The surface this antibody covers on YajC, a preprotein translocase subunit from a Dehalococcoidia bacterium, runs from the end of a helix, through a loop and onto neighboring strands. It is rich in charged side chains. All structures here are predictions, and every verdict on binding is calculated from them, not measured.

The target sequence is: MMYFLMIRPQRKRQKEHQQLMEELKRGDRVITAGGVYGVIETISDDSVVIKVESGATMRVARNSVAGKREK

The starting antibody variable domains, numbered sequentially along each chain, are: VH: EVQLQQPGPVLVKPGPSVKISCKASGFTITKSHIHWVKQSHGKSLEWIGLVYGGTGRTYYNQQFKGKATLTVDTSSSTAYMDLNSLTSEDSAVYYCTRTRRTSDYLDVWGTGTTVTVSS VL: QIVLTQSPALMAASPGEKVTITCSVSSSNPYIYVHWYQQKSETSPKPWIYGTSNLVSGVPVRFSGSGSGTSYSLTISSMEAEDAATYYCQQDDPPPYTFGGGTKLEIK

The two are predicted to dock like this:
């Protein structure tokens, strides 16, 4: 019981994260695991550069992108 | 050498379906997105949609939803497009083409498959 | 969806002439790139210019791309016979990806 309740939600989140990693593109509105909002400017295999609200850019690990937001 | 290999010309009757293969070689299909493009005899290019090589999820041009079904078989490194309910308007050259996860331009094009739907 | 309008649809140029092909995009956003493809008779399109201005490896340096907003162009500084082909522009954001109607460039 506990095993399925703990493992199933984790596997669903891992699958959703893999889909997110595959589907990132320039112009996507994203939020990082640390809670920073930004828009993707460039994408590499292991990092993305995001533009934050102030206009500044920062490089974050690609796998640290936690979600997309609607435009 | 990076390649997308497609079958040669096919002649089909109206009504049934045709499935066109797109064999990837020289690159990892699971790190790529496979797109399909229709080129009509008047030389216009229309984007049909894509399949994500890593997940198998699809994204379709609304104009082709219900007409085309896109799949990928990672074990054979082959993408497929199934065109159903064939009419003469489906006669065209169909290309598979690739984007890498890091860019949005179509950097490798398949050899093209001419589909002729006989009347 | 974004409409790309290429101009002219058909043109001819003598060897050595400067050629400019234009691509108008129906609306702009800061993340749009325009890509260019060369297609010769009976062959697949070839990537030619990506990210608006970057030449694909092996493309002659007489080609260049430029543009921003709603106006983009492909330029050949000095026409050569091998440049006779049809050129397509393509936009990459937002989906669906869309293509211009093509410009057929002939050698005089």
């Amino acid at each position: 019981m506990m095993y399925f309740l703990m493992i199933r939600p984790q596997r669903k989140r891992q699958k959703e994260h893999q889909q997110l990693m595959e589907e990132l593109k320039r112009g996507d509105r994203v939020i990082t695991a640390g809670g920073v909002y930004g828009v993707i400017e460039t994408i590499s295999d292991d990092s993305v550069v995001i533009k934050v609200e102030s206009g500044a850019t920062m490089r974050v690990a690609r796998n640290s992108v936690a979600g997309k937001r609607e435009k | 050498e990076v390649q997308l290999q497609q079958p040669g010309p096919v002649l089909v009757k109206p009504g049934p379906s045709v499935k066109i293969s797109c064999k990837a070689s020289g690159f990892t299909i699971t790190k790529s997105h496979i797109h399909w493009v229709k080129q009509s005899h008047g030389k216009s290019l229309e984007w049909i949609g894509l399949v994500y090589g890593g997940t198998g999820r699809t994204y379709y041009n609304q104009q082709f939803k219900g007409k085309a079904t896109l799949t990928v078989d990672t074990s054979s490194s082959t993408a497929y497009m199934d065109l159903n309910s064939l009419t003469s308007e489906d006669s065209a050259v169909y290309y598979c083409t690739r984007t890498r996860r890091t860019s949005d331009y179509l950097d490798v094009w398949g050899t093209g498959t001419t589909v002729t739907v006989s009347s | 969806q974004i409409v790309l309008t290429q101009s002219p649809a058909l043109m001819a140029a003598s060897p050595g002439e400067k050629v400019t092909i234009t691509c108008s995009v129906s609306s702009s956003n800061p993340y749009i790139y325009v890509h260019w493809y060369q297609q010769k008779s009976e062959t697949s399109p070839k990537p030619w210019i990506y990210g608006t201005s970057n030449l694909v490896s092996g493309v002659p340096v007489r080609f260049s791309g430029s543009g921003s907003g709603t106006s983009y162009s492909l330029t050949i500084s000095s026409m050569e016979a091998e440049d006779a082909a049809t050129y397509y522009c393509q936009q990459d954001d937002p989906p669906p990806y869309t293509f211009g109607g093509g410009t057929k460039l002939e050698i005089k």

At the outset, the heavy chain lies against the target's helix around Gln19, Glu22 and Glu23 and reaches across to Ile43, Ser44 and Asp45. The light chain meets the target's Lys25, Arg26, Gly27 and Val39. Each variant is built from, and compared with, the best design so far, called the parent.

What happens with heavy-chain Tyr52Arg and Arg57Lys? Predicted affinity falls. In the parent, Tyr52 rests against the target's Glu23, while Arg57 forms a salt bridge to it and leans on Gln19. Both new residues could in principle pair with a glutamate, but the variant cannot be placed reliably on the target, so its contacts are unknown.

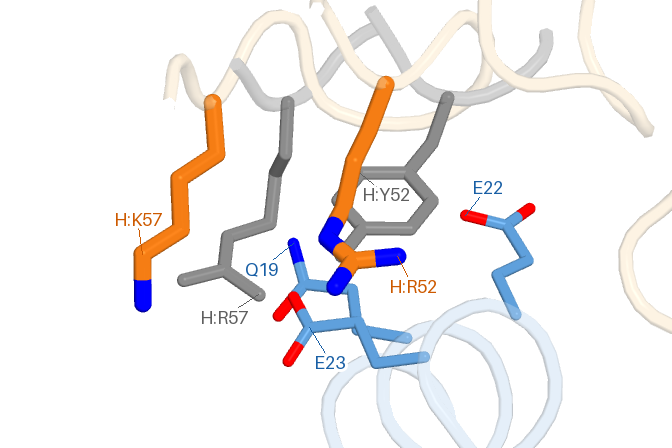
Heavy-chain Tyr52Arg and Arg57Lys near the target's Gln19, Glu22 and Glu23, with old side chains gray, new ones orange and target residues blue. The close-ups each come from a single predicted structure, whose polar contacts are dashed; the description keeps to bonds found in a majority of the models.

How do heavy-chain Arg101Trp and Ser103Asp fare? The modelled interface improves greatly, and this variant becomes the parent. Arg101 pairs with the target's Glu22 but sits close to the like-charged Arg62. Trp101 instead packs against Met21, Glu22 and Arg62, and hydrogen-bonds to Asp45 and, through a backbone link, to Arg62. Heavy-chain Tyr52, Gly53 and Thr55 also gain contacts with Glu22. Asp103 has no steady partner in this model, so replacing a repulsive charge with a broad ring is the likelier explanation, though neither mutation is tested alone.

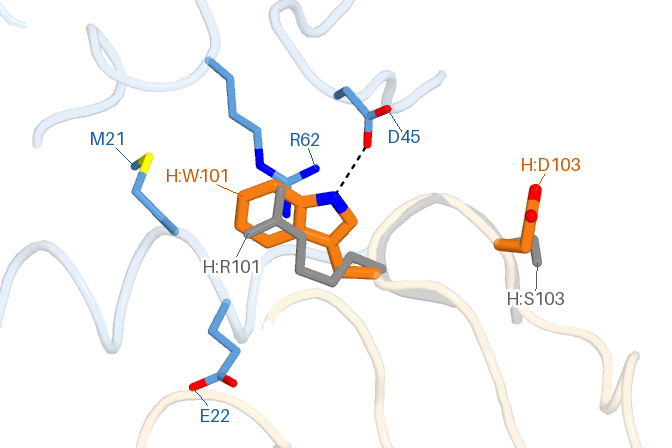
Heavy-chain Arg101Trp and Ser103Asp with the target's Met21, Glu22, Asp45 and Arg62.

What about light-chain Tyr33Trp and Pro95Arg? The pair is expected to enhance affinity, and both are carried forward. Position 33 lies against the target's Arg26 before and after, while position 95 has no lasting contact in either form. A larger aromatic face may suit the arginine's flat, charged end, but the contacts alone do not explain the gain.

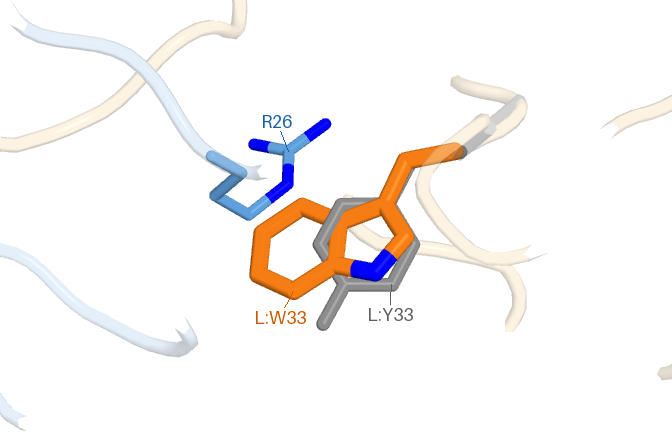
Light-chain Tyr33Trp beside the target's Arg26.

Where do heavy-chain Tyr52Phe and Trp101Leu lead? This variant is predicted to bind worse. Phe52 keeps the tyrosine's packing on the target's Glu22 and Glu23. Leu101, however, touches only Glu22, giving up Met21, Asp45 and Arg62. Leucine is smaller and has no side-chain hydrogen-bond donor, which suggests that position 101 accounts for much of the loss.

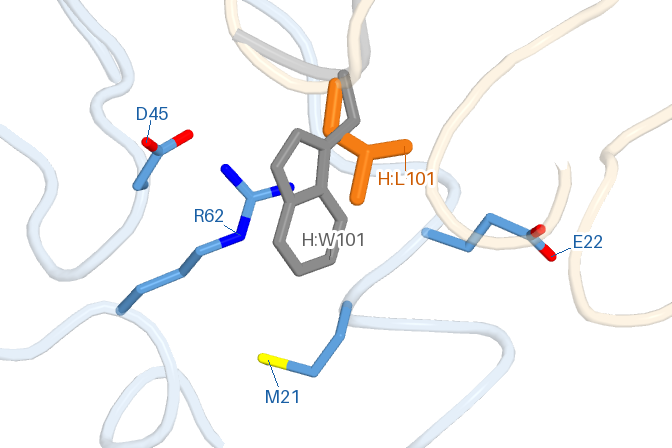
Heavy-chain Trp101Leu with the target's Met21, Glu22, Asp45 and Arg62.

What comes of heavy-chain Gly53Tyr, Gly54Asn and Arg57Leu with light-chain Trp33Phe? The calculation strongly disfavors them and finds no dependable binding arrangement. In the parent, both glycines hydrogen-bond through their backbones to the target's Glu22, Arg57 pairs with Glu23, and Trp33 lies on Arg26. Side chains may crowd the glycine turn, and leucine cannot form a salt bridge, but the four effects cannot be separated.

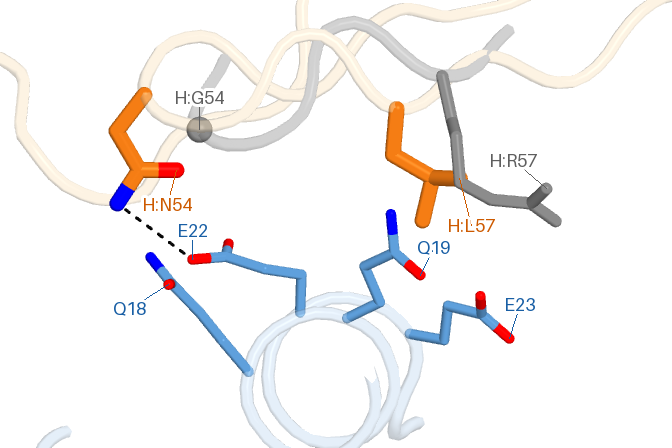
Heavy-chain Arg57Leu and Gly54Asn near the target's Gln18, Gln19, Glu22 and Glu23.

How does the interface respond to heavy-chain Tyr52Ile and Thr102His? Predicted affinity falls sharply, and the placement becomes uncertain. The parent's Thr102 nestles against the target's Ile43, Ser44 and Asp45, where histidine may be too bulky. Isoleucine also removes the flat ring that covers Glu22 and Glu23.

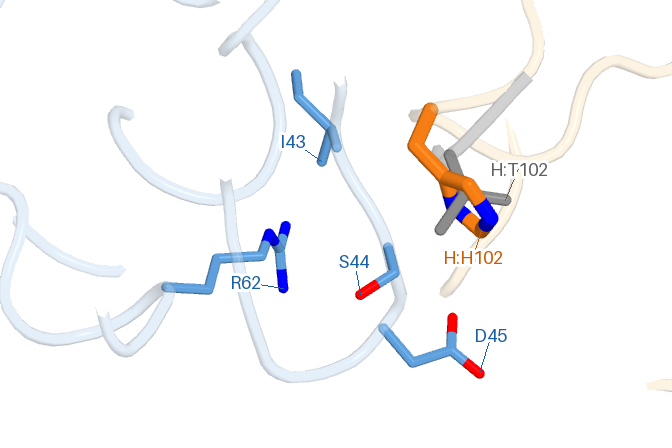
Heavy-chain Thr102His near the target's Ile43, Ser44, Asp45 and Arg62.

And heavy-chain Thr55Ile with Thr102Leu? These are expected to reduce affinity greatly, with no trustworthy model of the complex. In the parent, Thr55 packs on the target's Gln18 and hydrogen-bonds to Glu22 through both side chain and backbone. Each mutation trades a small polar residue for a larger hydrocarbon, plausibly a poor match for these largely polar surroundings.

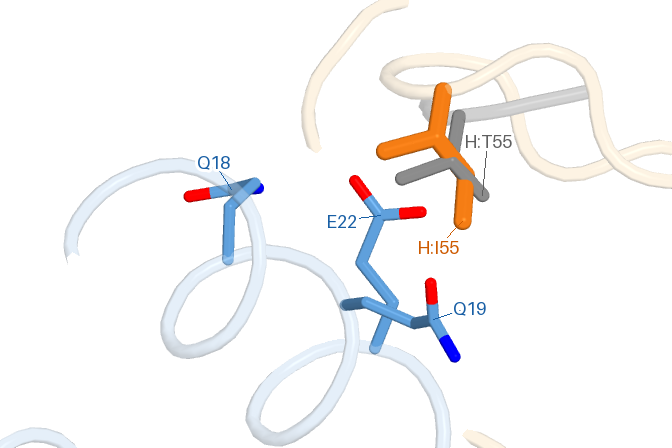
Heavy-chain Thr55Ile near the target's Gln18, Gln19 and Glu22.

What is the effect of heavy-chain Gly54Ala, Arg57Gly and Asp104Phe plus light-chain Asp92Glu? The variant is predicted to bind far worse, and its position on the target is unresolved. Asp104 has no steady contact in the parent, but Gly54 bonds to the target's Glu22, Arg57 to Glu23 and Asp92 to Arg26. Glycine at 57 necessarily forfeits its salt bridge, though any of the mutations could contribute.

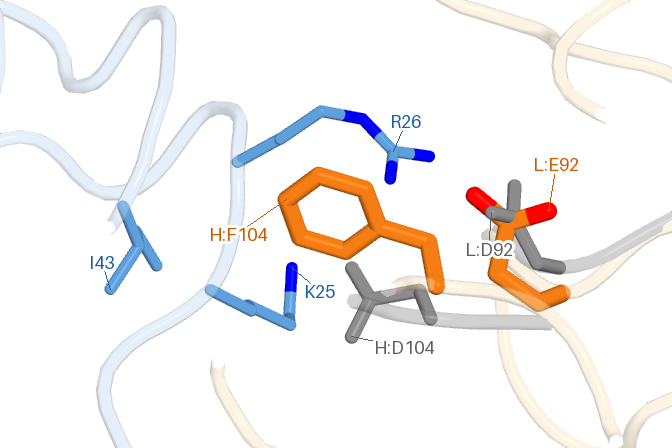
Heavy-chain Asp104Phe and light-chain Asp92Glu, laid onto the parent's pose, with the target's Lys25, Arg26 and Ile43.

What do heavy-chain Thr30Ser and Thr55Lys do? Predicted affinity stays about level, and the parent is retained. Position 30 only grazes the target's Glu22 either way. Lys55 loses threonine's side-chain hydrogen bond to Glu22 but keeps the backbone one, bonds to Gln18 and packs on Gln19. The exchange appears roughly even, suggesting room here for a long polar side chain.

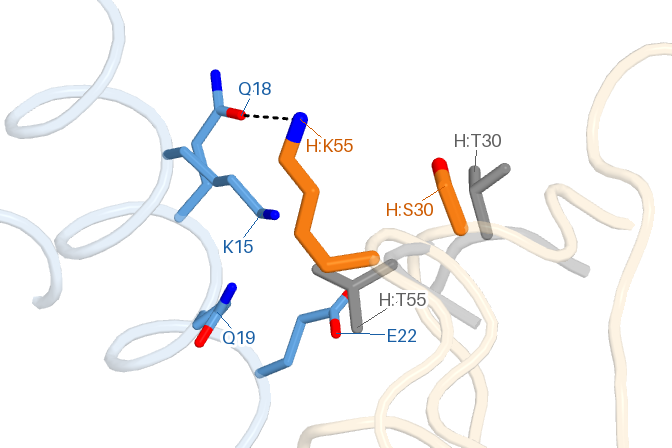
Heavy-chain Thr55Lys and Thr30Ser with the target's Lys15, Gln18, Gln19 and Glu22.

How are heavy-chain Tyr52Ala and Trp101Gly received? They are heavily disfavored by the calculation, which yields no convincing complex. Together they remove the ring over the target's Glu22 and Glu23 and the ring against Met21 and Arg62, presumably leaving too little surface to hold the helix.

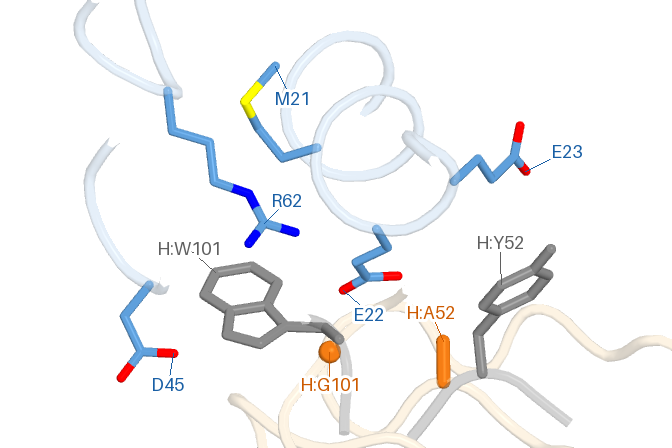
Heavy-chain Trp101Gly and Tyr52Ala with the target's Met21, Glu22, Glu23, Asp45 and Arg62.

What follows from heavy-chain Thr55Arg and Arg57Lys with light-chain Ile32Leu and Asp93Asn? The modelled interface improves, and all four enter the parent. Arg55 stretches along the target's Lys15, Gln18 and Gln19 and keeps the backbone bond to Glu22, although it brings a like charge near Lys15. Lys57 preserves the Glu23 salt bridge and adds packing there. Asn93 trades a salt bridge with Lys25 for a hydrogen bond to the Arg26 backbone, and Leu32 now brushes Arg26. Broader coverage of the helix may help, but no single mutation can be credited. Since Lys57 is accommodated here, Tyr52Arg looks the likelier problem in the first variant.

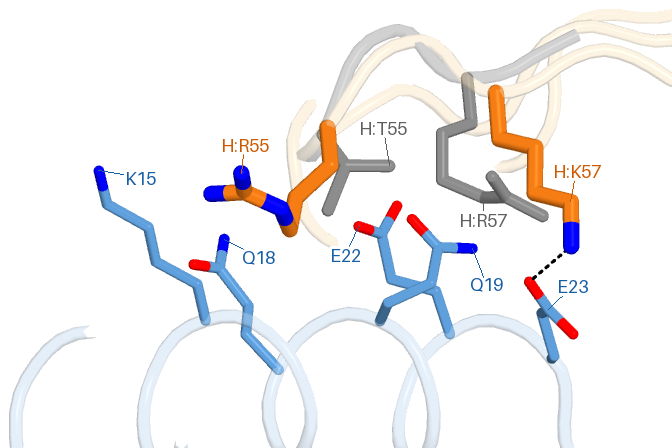
Heavy-chain Thr55Arg and Arg57Lys with the target's Lys15, Gln18, Gln19, Glu22 and Glu23.

What happens with heavy-chain His33Tyr and Tyr52Thr? The modelled interface deteriorates markedly. Tyr33 keeps histidine's hydrogen bond to the backbone of the target's Glu22, but Thr52 scarcely reaches Glu22 and leaves Glu23. Heavy-chain Trp101 gains packing on Glu22, while Lys57 loses Gln19 and Asp103 loses contacts it has by now formed with Lys25 and Arg26. Removing the ring at 52 may let the whole interface shift.

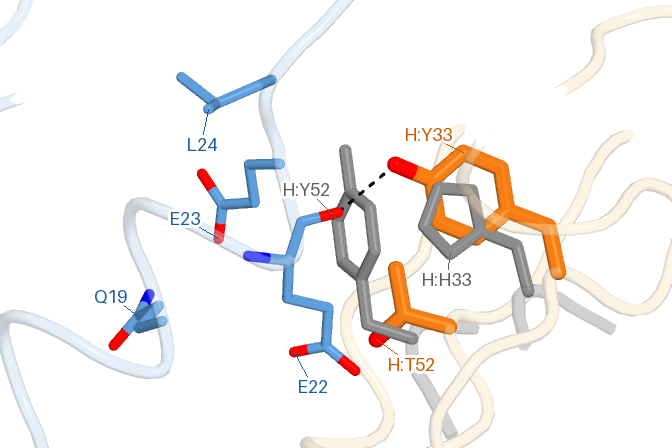
Heavy-chain His33Tyr and Tyr52Thr with the target's Gln19, Glu22, Glu23 and Leu24.

How about heavy-chain Gly53Leu and light-chain Tyr31Trp? Predicted affinity drops steeply. Trp31 retains tyrosine's backbone bond to the target's Arg26 and its packing on Arg26, Gly27 and Val39, but loses a hydrogen bond to Glu41. Leu53 gives up glycine's faint touch on Glu22, and nearby heavy-chain Arg55 pulls away from Lys15, Gln18 and Glu22, hinting at a displaced loop.

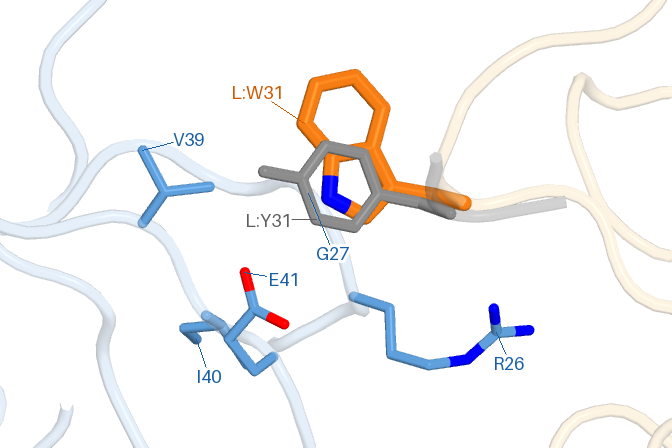
Light-chain Tyr31Trp with the target's Arg26, Gly27, Val39, Ile40 and Glu41.

Where do heavy-chain Tyr52Trp and Gly54Ala leave the design? It is predicted to bind much worse. Trp52 still covers the target's Glu22 and Glu23 and adds a hydrogen bond to the Glu22 backbone. Heavy-chain Arg55 also gains a bond to Gln18, and Asp104 a salt bridge to Arg26. Yet positions 54 and 55 both lose their backbone bonds to Glu22, and Arg55 leaves Gln19. The loop's close fit seems to matter more than the added contacts.

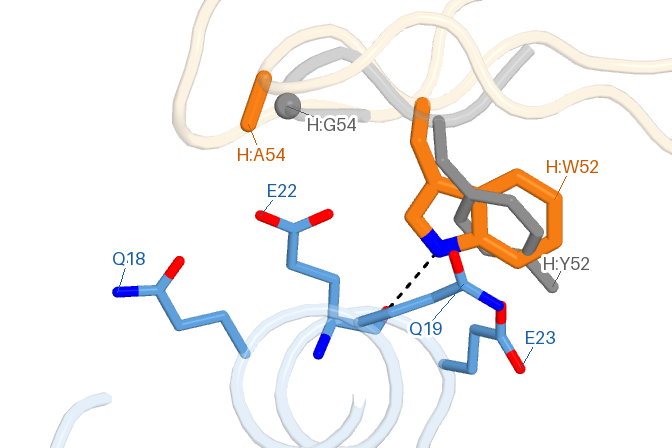
Heavy-chain Tyr52Trp and Gly54Ala with the target's Gln18, Gln19, Glu22 and Glu23.

What results from light-chain Tyr31Leu and Arg95Glu? They are expected to reduce affinity severely, and no reliable placement emerges. Leucine lacks both the ring that lies across the target's Arg26, Gly27 and Val39 and the hydroxyl suited to Glu41. Arg95 only skims Lys25 in the parent, so position 31 is the more obvious suspect, though the charge reversal may also matter.

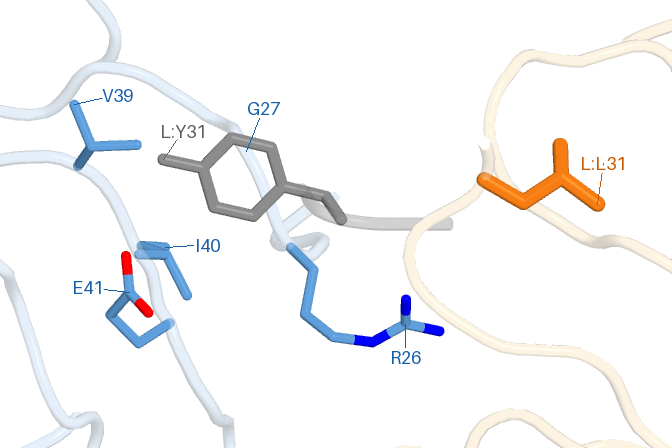
Light-chain Tyr31Leu, laid onto the parent's pose, with the target's Arg26, Gly27, Val39, Ile40 and Glu41.

And light-chain Tyr31Phe with Arg95Gln? The calculation disfavors this pair. Phe31 keeps the packing and the backbone bond to the target's Arg26, but cannot hydrogen-bond to Glu41. Gln95 loses the slight contact with Lys25, and heavy-chain Asp103 stops packing there too. As with tryptophan at 31, the missing hydroxyl is a plausible cost.

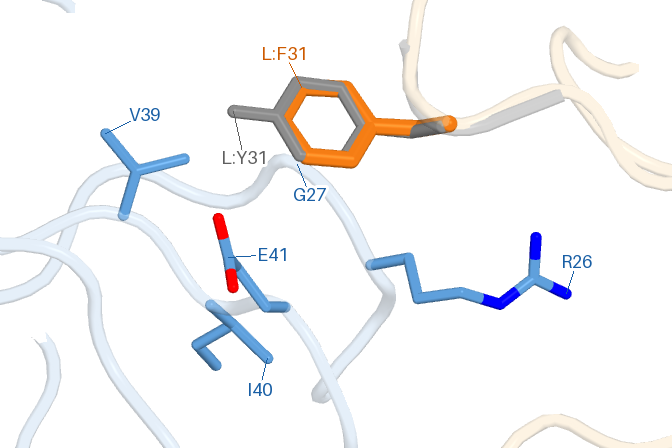
Light-chain Tyr31Phe with the target's Arg26, Gly27, Val39, Ile40 and Glu41.

The best design overall carries heavy-chain Thr55Arg, Arg57Lys, Arg101Trp and Ser103Asp, and light-chain Ile32Leu, Tyr33Trp, Asp93Asn and Pro95Arg. Its interface is confidently modelled, and it is predicted to bind far better than the start.

Its sequences are: VH: EVQLQQPGPVLVKPGPSVKISCKASGFTITKSHIHWVKQSHGKSLEWIGLVYGGRGKTYYNQQFKGKATLTVDTSSSTAYMDLNSLTSEDSAVYYCTRTRWTDDYLDVWGTGTTVTVSS VL: QIVLTQSPALMAASPGEKVTITCSVSSSNPYLWVHWYQQKSETSPKPWIYGTSNLVSGVPVRFSGSGSGTSYSLTISSMEAEDAATYYCQQDNPRPYTFGGGTKLEIK

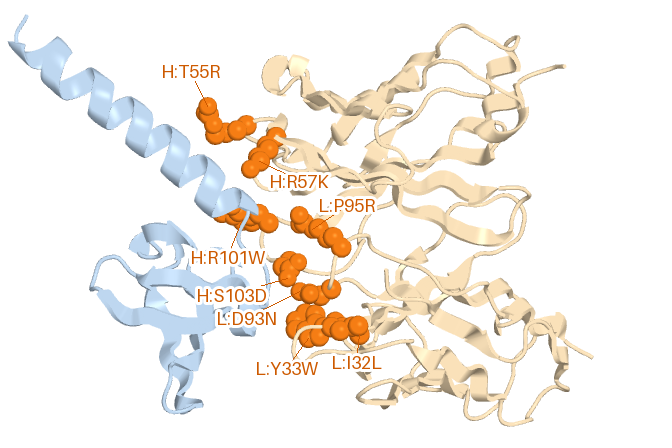
The whole final complex, with the target pale blue, the binder pale orange and side chains that differ from the start as orange spheres.

On this target, the predictions favor tryptophan at heavy-chain 101, spanning Met21, Asp45 and Arg62, flanked by Arg100 pairing with Asp45 and a compact Thr102 against Ile43 and Ser44. Along the helix, they favor heavy-chain His33 and Tyr52 at Glu22, glycines at 53 and 54, a long polar residue at 55 and a positive charge at 57 facing Glu23. The target's Arg26 is best surrounded by aromatic and polar partners: light-chain Tyr31, Trp33, Asp92 and Asn93, and heavy-chain Asp103, with Tyr31 also reaching Glu41.

Because mutations always come in groups, the cautions are inferences. The predictions argue against shrinking Trp101 or restoring a positive charge there beside the target's Arg62, enlarging Thr102, adding side chains to the glycine turn, or replacing heavy-chain Tyr52 or light-chain Tyr31, even with another aromatic residue.